Design review of a nanobody against the anti-sigma F factor antagonist from Clostridiaceae

Target sequence: MRLNLKTINKTLVITVFGDIDHHSSDEMRERIDRFIDNHSIRNIIFDFTNVNFMDSAGIGVIIGRYRKVSDMDGKVAIVNSRLHVKKLLEISGVHKIVGMYEEMDTAITEM

Starting nanobody, numbered sequentially along the chain: QVQLVESGGGLVQAGGSLRLSCAASGFTDDIVVIYWYRQAPGKEREWVAAITTILGSTEYADSVKGRFTISRDNAKNTVYLQMNSLKPEDTAVYYCYVRTPRAYWGQGTQVTVSA

Backbone model:
């Protein structure tokens, strides 16, 4: 699993390459939280274009970062999730608290 | 009426264990995630743990990983926080918290860990 972290204004864009599971989720938590601690971040976009698989550990990563930004009325969005990842997000109920979009430009406009 | 009710707090020696409970009732919107927060005297309120209501996915603050376990009893609509290997720095009022469009806090339960 690889991460690319960048900012657009106060929005952190997290691009994930590979699988999100118990093995990779600890690295995700550590790197994302370190980046947030060192930058002025209000909103988060997860770009899942290149995510082939995600399990319940990925849900934990999402809700943890949702909690961090929601205290500041920040938003979380997910972009380009594949069908099986989208179904996991829906079954978990996370789609009710984060935005889900087909395109990055749409997600940025909604932030 | 929306209610979040914590229980299970108390006085315990360092190294001991407690189990906190949070009963949620009266919500008209679906609850997606339930959180535990704590606030020590003179400190900012800090997040402790979270659990999703459907899949039971969990998340923990670094300070409690490996010592605390959040869980949910589907039959009782209750969320628990099992706190093991307690330290004096875990002394705080513990709150459960739900965020829908509005924020809902419980009244809190006191946990005191003596040296």
């Amino acid at each position: 699993m690889r991460l690319n972290l960048k900012t657009i204004n106060k929005t952190l864009v997290i691009t994930v390459f590979g699988d999100i599971d118990h093995h990779s989720s600890d690295e995700m938590r550590e790197r994302i939280d370190r980046f947030i601690d060192n930058h002025s971040i209000r909103n988060i976009i997860f770009d899942f274009t290149n995510v082939n698989f995600m399990d319940s550990a990925g849900i934990g990563v999402i809700i943890g970062r949702y909690r961090k930004v929601s205290d500041m009325d920040g938003k979380v969005a997910i972009v380009n999730s594949r069908l099986h990842v989208k179904k996991l997000l829906e079954i978990s109920g996370v789609h009710k608290i984060v935005g889900m979009y087909e395109e990055m430009d749409t997600a940025i406009t909604e932030m | 009426q929306v209610q979040l009710v914590e229980s299970g707090g108390g006085l315990v020696q360092a190294g001991g264990s407690l189990r906190l409970s949070c009963a949620a009732s009266g919500f008209t919107d679906d609850i997606v995630v339930i959180y535990w927060y704590r606030q020590a005297p003179g400190k900012e309120r800090e997040w402790v743990a979270a659990i999703t209501t459907i899949l039971g996915s969990t998340e923990y603050a670094d300070s409690v990983k490996g010592r605390f376990t959040i869980s949910r009893d589907n039959a009782k609509n209750t969320v628990y926080l099992q706190m093991n290997s307690l330290k004096p720095e875990d002394t705080a009022v513990y709150y459960c918290y739900v965020r829908t469009p509005r924020a809902y806090w419980g009244q809190g339960t006191q946990v005191t860990v003596s040296a």

All structures and binding outcomes here were predicted by computation, and none was measured experimentally.

1. The first round tested Val33Tyr in CDR1, where the valine only grazed target Ile63 and Ile97. Predicted affinity decreased sharply. The variant could not be placed reliably on the target, perhaps because an aromatic ring needed more room than this site offered.

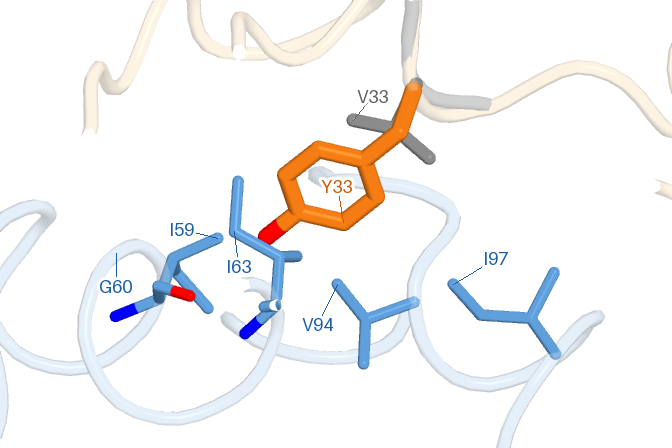
Val33Tyr overlaid on the earlier pose, with the old side chain gray, the new one orange and target residues, including Ile63 and Ile97, blue. In every panel, a dashed line is a polar contact in that particular model; some don't hold up in repeat predictions, and the text doesn't count them.

2. Arg99Thr replaced a CDR3 arginine that formed a salt bridge with target Asp73. The result was a large decrease in predicted affinity, with no dependable pose. Threonine lacks both the reach and the charge of arginine, and either could have mattered.

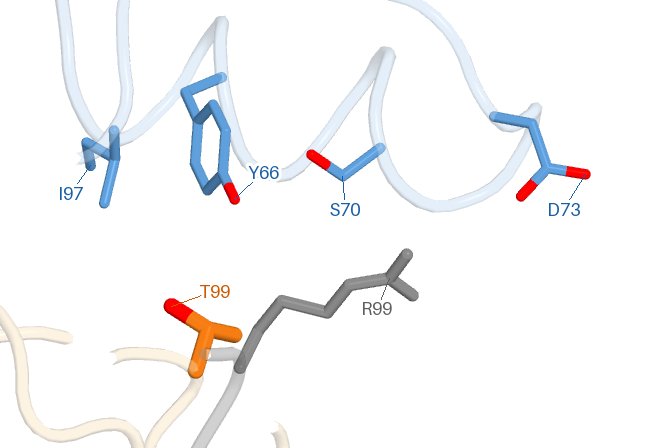
Arg99Thr with target Tyr66, Ser70, Asp73 and Ile97.

3. Ile54Leu altered a CDR2 residue that rested against target Ser92. Predicted affinity decreased, and the binding mode became uncertain. The contacts did not explain why so similar a side chain fared worse.

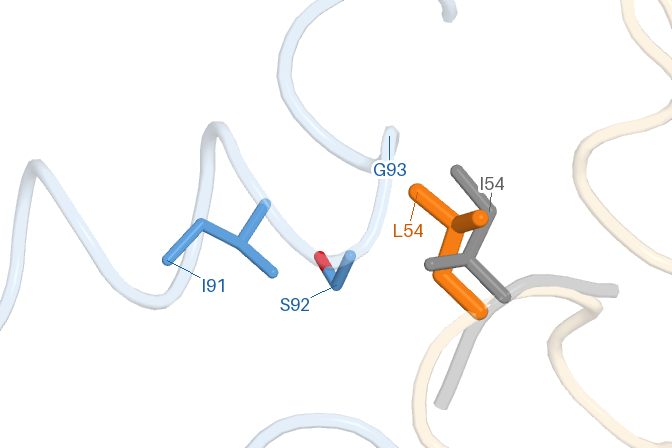
Ile54Leu beside target Ile91, Ser92 and Gly93.

4. Glu59His changed the CDR2 glutamate that paired with target Arg29 and Arg65 and lay against Gly64. Predicted affinity fell steeply, and no reliable complex emerged. A mostly neutral histidine probably could not replace a carboxylate between these arginines.

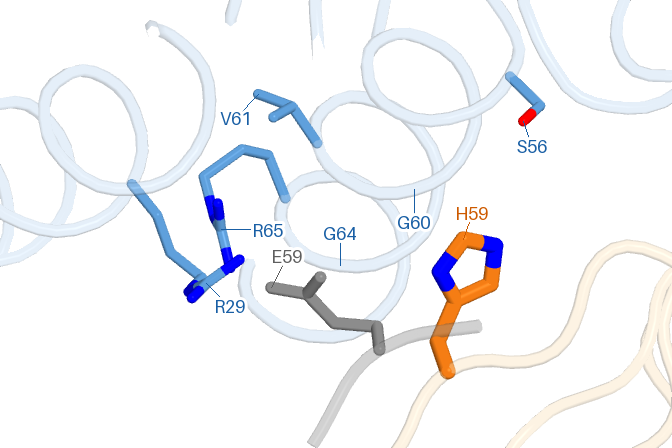
Glu59His near target Arg29, Gly64 and Arg65.

5. Arg102Asn affected a CDR3 residue with no stable target contact. Predicted affinity was essentially unchanged, so the starting design remained the parent sequence. The asparagine also stayed clear of the target. Elsewhere, binder Ile54, Leu55 and Glu59 gained packing against target Ile91, Leu88 and Gly60, respectively, while binder Arg99 lost its salt bridge, suggesting that this bridge was dispensable.

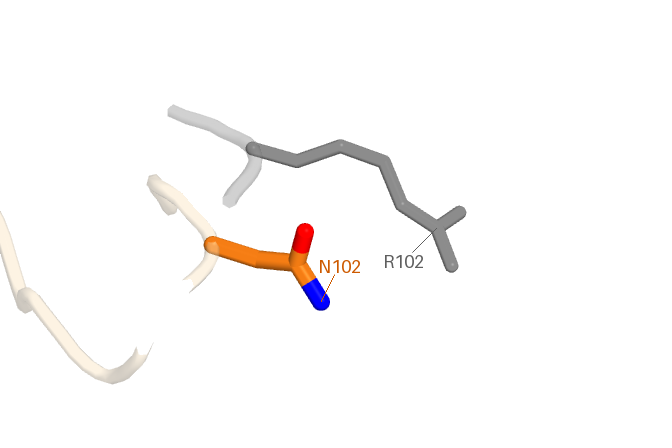
Arg102Asn with the old binder overlaid on the new pose and no target residue close enough to draw.

6. Tyr35Phe removed the hydroxyl from a CDR1 ring that leaned on target Arg67. Predicted affinity increased, and the variant became the parent sequence. Phe35 contacted target Ile63 and Tyr66 as well as Arg67, so a fully nonpolar ring probably settled better against this stretch of helix. The surrounding shifts of round 5 recurred, making them an unlikely explanation for the gain.

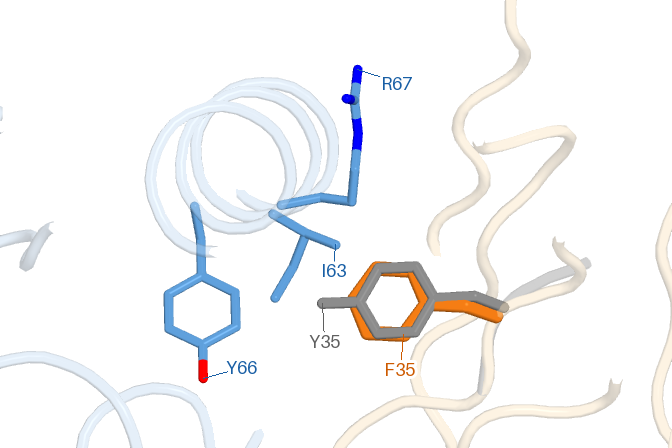
Tyr35Phe against target Ile63, Tyr66 and Arg67.

7. Asp30Glu/Thr52Pro changed a CDR1 residue paired with target Lys96 and a CDR2 residue touching target Ile63. Together they decreased predicted affinity. Both contacts survived, but binder Ser57 left target Ile59, gained a hydrogen bond to Arg29 and now bonded to Ser56 through its own backbone. Proline may have distorted CDR2, although neither mutation was tested alone.

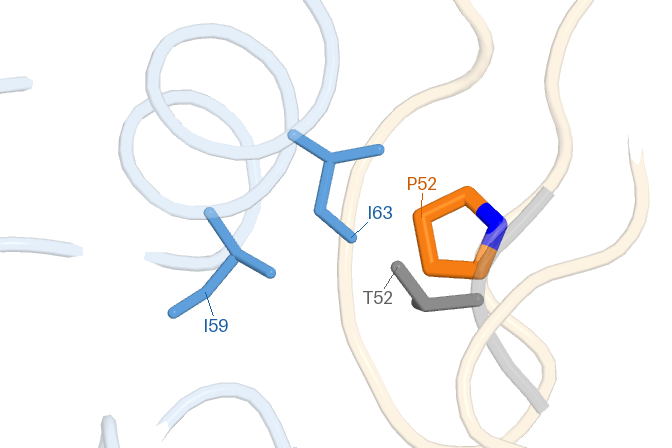
Thr52Pro beside target Ile59 and Ile63.

8. Ser57Trp replaced a CDR2 serine that hydrogen-bonded to the backbone of target Ser56 and touched target Ile59. A large decrease in predicted affinity followed, and the pose was unresolved. The indole was probably too bulky to sit where the small hydroxyl had approached the backbone.

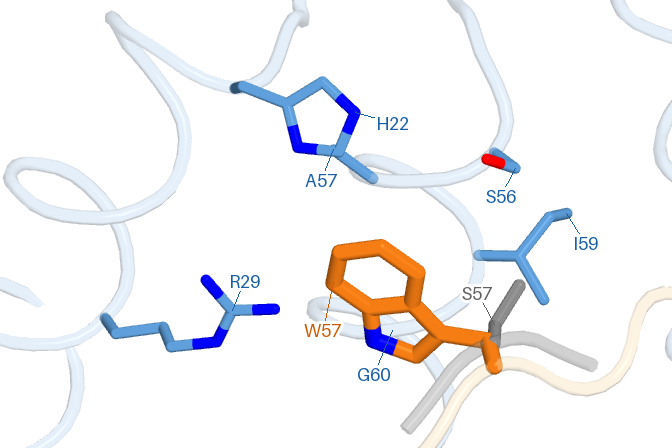
Ser57Trp among target Arg29, Ser56, Ile59 and Gly60.

9. Ile54Ser/Leu55Val shortened neighboring CDR2 side chains, the first touching target Ile91 and Ser92 and the second Leu88 and Ser92. Predicted affinity increased, and both mutations were carried forward. Ser54 hydrogen-bonded to the backbone of target Ile91 and Ser92, while Val55 lay against target Ser56, Ile59 and Ser92. The new polar bonds, the repacking or both could have helped.

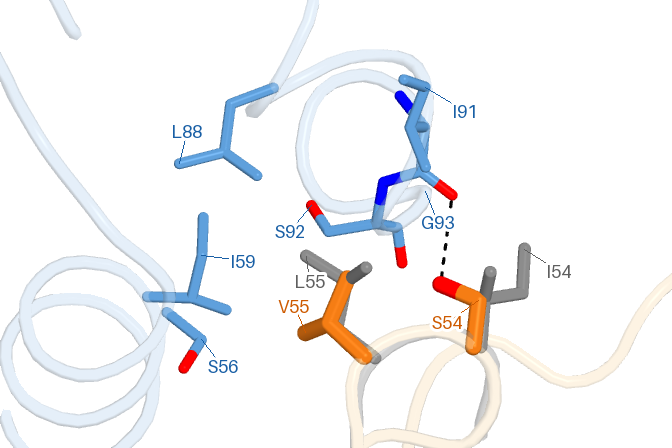
Ile54Ser/Leu55Val with target Ser56, Ile59, Leu88, Ile91 and Ser92.

10. Thr52Val/Arg102Gly combined a change at the CDR2 contact with target Ile63 and another at the CDR3 position that had no lasting contact. The pair increased predicted affinity and entered the parent sequence. Val52 reached target Ile59 as well as Ile63, and Gly102 remained off the interface. Binder Ser54 gained packing on target Ser92, while binder Glu59 lost a hydrogen bond to the target Val61 backbone. Exchanging a hydroxyl for a methyl beside isoleucines plausibly helped, but that effect was not isolated.

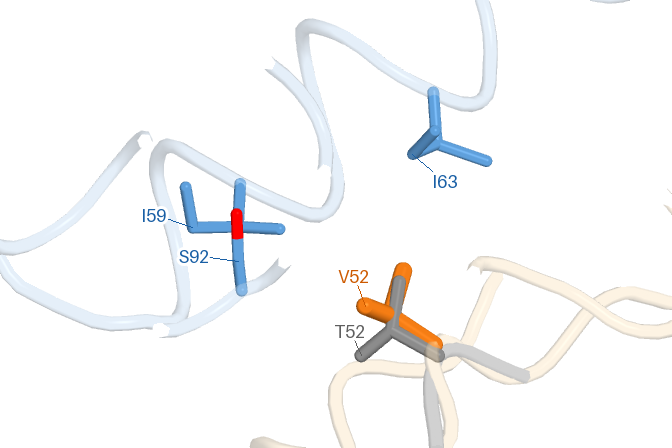
Thr52Val against target Ile59, Ile63 and Ser92.

11. Val52Tyr enlarged the residue now nestled against target Ile59 and Ile63. Predicted affinity decreased greatly, and no trustworthy pose was found. The space probably suited a compact side chain and could not take a phenol ring.

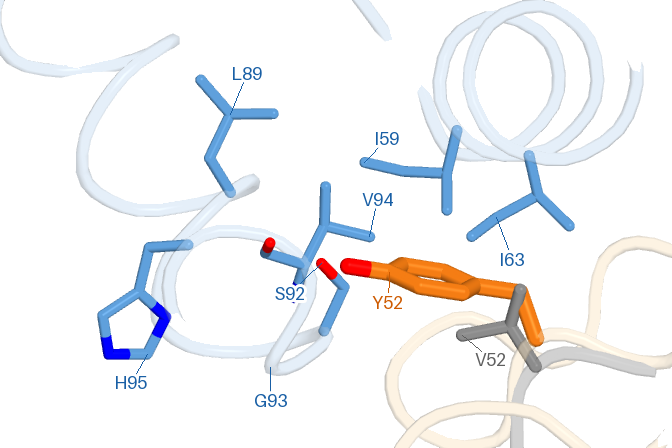
Val52Tyr overlaid on the earlier pose, near target Ile59, Ile63, Ser92 and Val94.

12. Ser54Lys replaced the serine that touched target Ser92 and bonded to the backbone there and at Ile91. Predicted affinity increased, giving a new parent sequence. Lys54 kept only the packing on Ser92, and binder Val32 gained contact with target Val94. The serine's hydrogen bonds were thus not essential. No salt bridge appeared to explain the gain, though a flexible polar residue may have suited a partly exposed position.

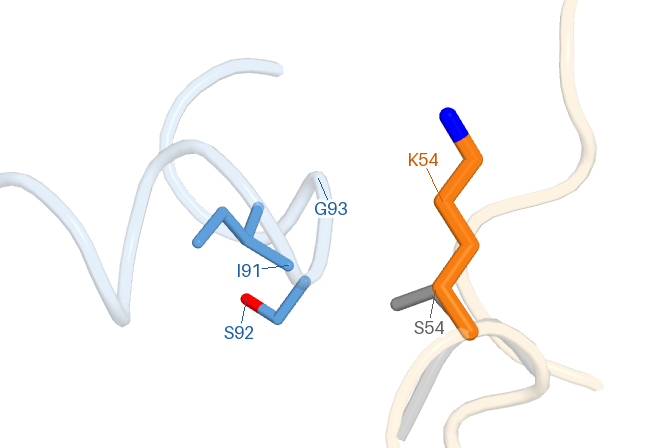
Ser54Lys beside target Ile91, Ser92 and Gly93.

13. Phe35His changed the ring that spanned target Ile63, Tyr66 and Arg67. Predicted affinity dropped sharply. His35 retained only Arg67, and the binder's framework Tyr37 lost both its packing on Arg67 and its hydrogen bond to target Asp71. The smaller, polar ring apparently filled the site poorly and unsettled its neighbor.

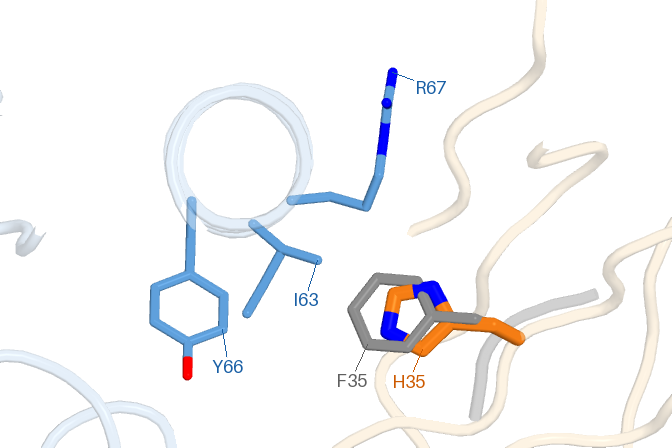
Phe35His with target Ile63, Tyr66 and Arg67.

14. Phe35Tyr/Val52Asp altered that same ring and the valine touching target Ile59, Ile63 and Ser92. The combination caused a large decrease in predicted affinity. Tyr35 kept target Arg67 and hydrogen-bonded to the Ile63 backbone, but lost its packing on Ile63 and Tyr66. Asp52 also left Ile63, and binder Val32 left target Val94. Adding polar groups around a hydrophobic patch was probably costly, though each mutation's share was unknown.

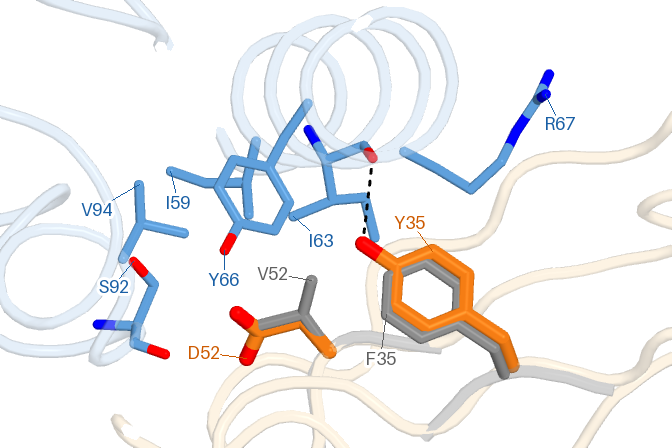
Phe35Tyr/Val52Asp around target Ile59, Ile63, Tyr66, Arg67 and Ser92.

15. Lys54Trp replaced the CDR2 lysine resting on target Ser92. Predicted affinity decreased markedly. Trp54 still touched only Ser92, while binder Val32 lost target Val94. The large ring found no additional partner, consistent with an edge position that offered little hydrophobic surface to cover.

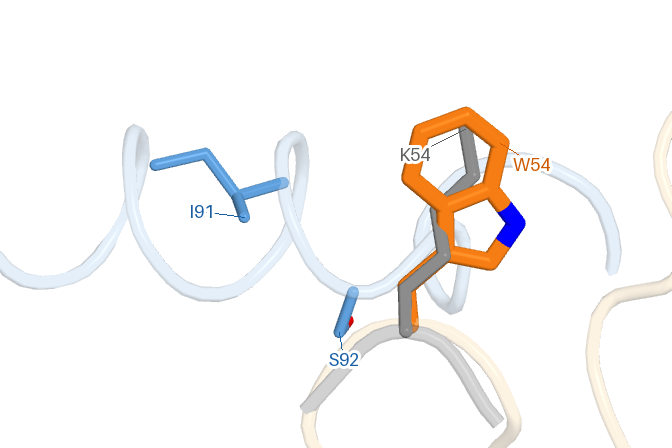
Lys54Trp beside target Ile91 and Ser92.

16. Ala50Asn/Thr100Met changed CDR2 and CDR3 residues that lightly brushed target Ile63 and Ile97, respectively. Predicted affinity was much lower. Both new side chains made only marginal contact, Asn50 also brushing target Arg67. Binder Arg99 gained packing on target Tyr66 and Ile97, but binder Phe35 lost Tyr66, Tyr37 lost its bond to Asp71, and Glu59 lost Gly60. Added bulk may have displaced the binder, through either mutation or both.

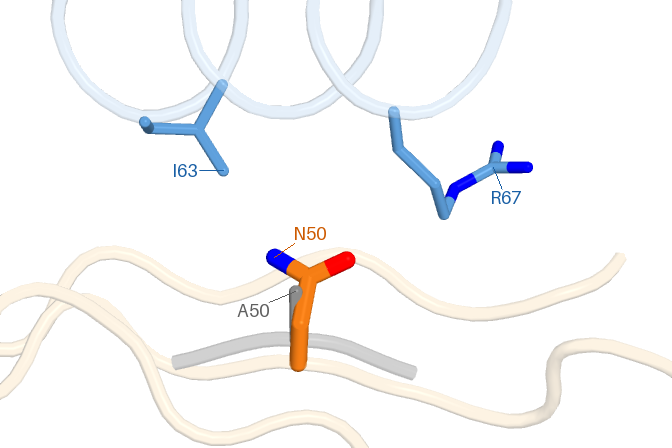
Ala50Asn near target Ile63 and Arg67.

17. Glu59Trp replaced the glutamate that bridged target Arg29 and Arg65, lay on Gly60 and Gly64, and in this parent bonded to the Val61 backbone. Again predicted affinity decreased steeply. Trp59 touched only target Ile59 and Gly60. Binder Phe35, Tyr37 and Val55 lost contacts with target Tyr66, Asp71 and Ile59, respectively, while binder Asp30 paired with Lys96 and Arg99 met Tyr66. Together with round 4, this pointed to a need for negative charge here.

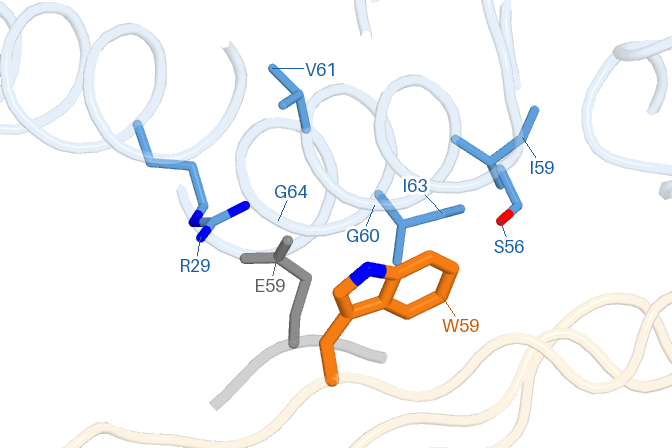
Glu59Trp among target Arg29, Ile59, Gly60 and Gly64.

18. Ser57Tyr changed the serine that engaged the target Ser56 backbone and Ile59. The decrease in predicted affinity was large. Tyr57 hydrogen-bonded to target Arg29 and touched target Ser56, Ala57 and Gly60, but the backbone bond vanished and the wider interface shifted as in round 17. The new contacts apparently could not compensate for a bulky ring pushing the binder out of position.

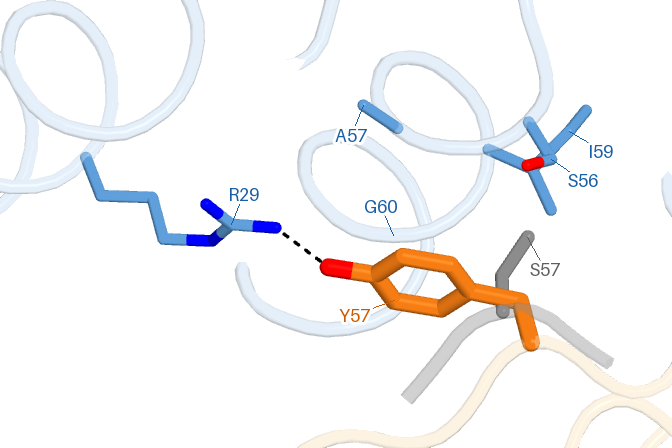
Ser57Tyr with target Arg29, Ser56, Ala57 and Gly60.

19. Phe35Tyr/Val55Leu restored two starting residues, replacing the ring on target Ile63, Tyr66 and Arg67 and the valine on target Ser56, Ile59 and Ser92. Predicted affinity decreased substantially. Tyr35 lost target Tyr66, which binder Arg99 now touched, and Leu55 traded target Ser56 for Leu88. Round 6 suggested that the hydroxyl contributed, leaving the leucine's role uncertain.

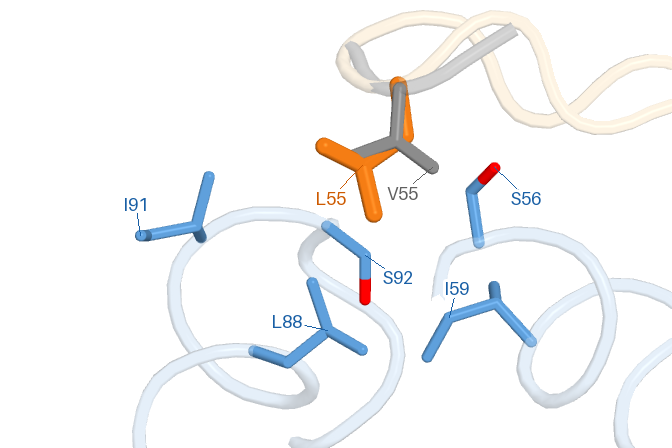
Val55Leu with target Ser56, Ile59, Leu88 and Ser92.

The best design was the parent sequence from round 12, carrying Tyr35Phe/Thr52Val/Ile54Lys/Leu55Val/Arg102Gly relative to the start. Its predicted affinity was far higher, and its interface was modelled with confidence.

Final sequence: QVQLVESGGGLVQAGGSLRLSCAASGFTDDIVVIFWYRQAPGKEREWVAAIVTKVGSTEYADSVKGRFTISRDNAKNTVYLQMNSLKPEDTAVYYCYVRTPGAYWGQGTQVTVSA

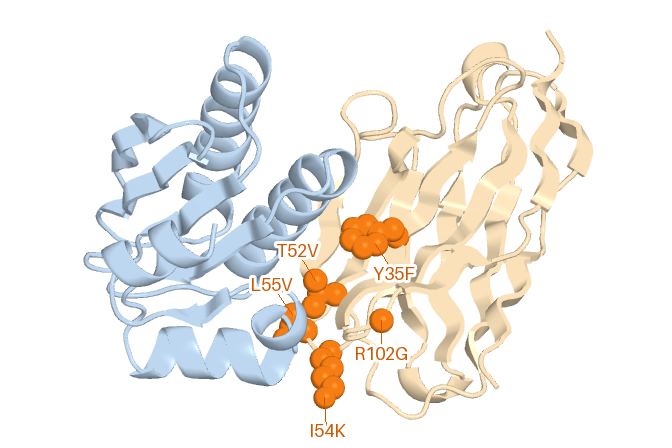
The whole final complex, with the target pale blue, the binder pale orange and side chains that differ from the start as orange spheres.

The predictions favored close nonpolar packing around target Ile59 and Ile63. Phenylalanine was preferred at binder position 35, covering target Ile63, Tyr66 and Arg67, and compact valines fitted at 33, 52 and 55, although those at 52 and 55 were introduced only in paired mutations. Binder Val32 covered target Gly93, Val94, Lys96 and Ile97, and framework Tyr37 and Trp47 flanked target Arg67, with Tyr37 also bonding to Asp71. None of those three was varied.

Around this core, the predictions favored an acid at binder position 59 for target Arg29 and Arg65, a small hydroxyl at 57 for the target Ser56 backbone, lysine at 54 beside target Ser92, and arginine at 99, which ended up bonded to target Tyr66. They argued against large aromatics at binder positions 33, 52, 54, 57 and 59, polar rings at 35, and any loss of the negative charge facing the target's arginines.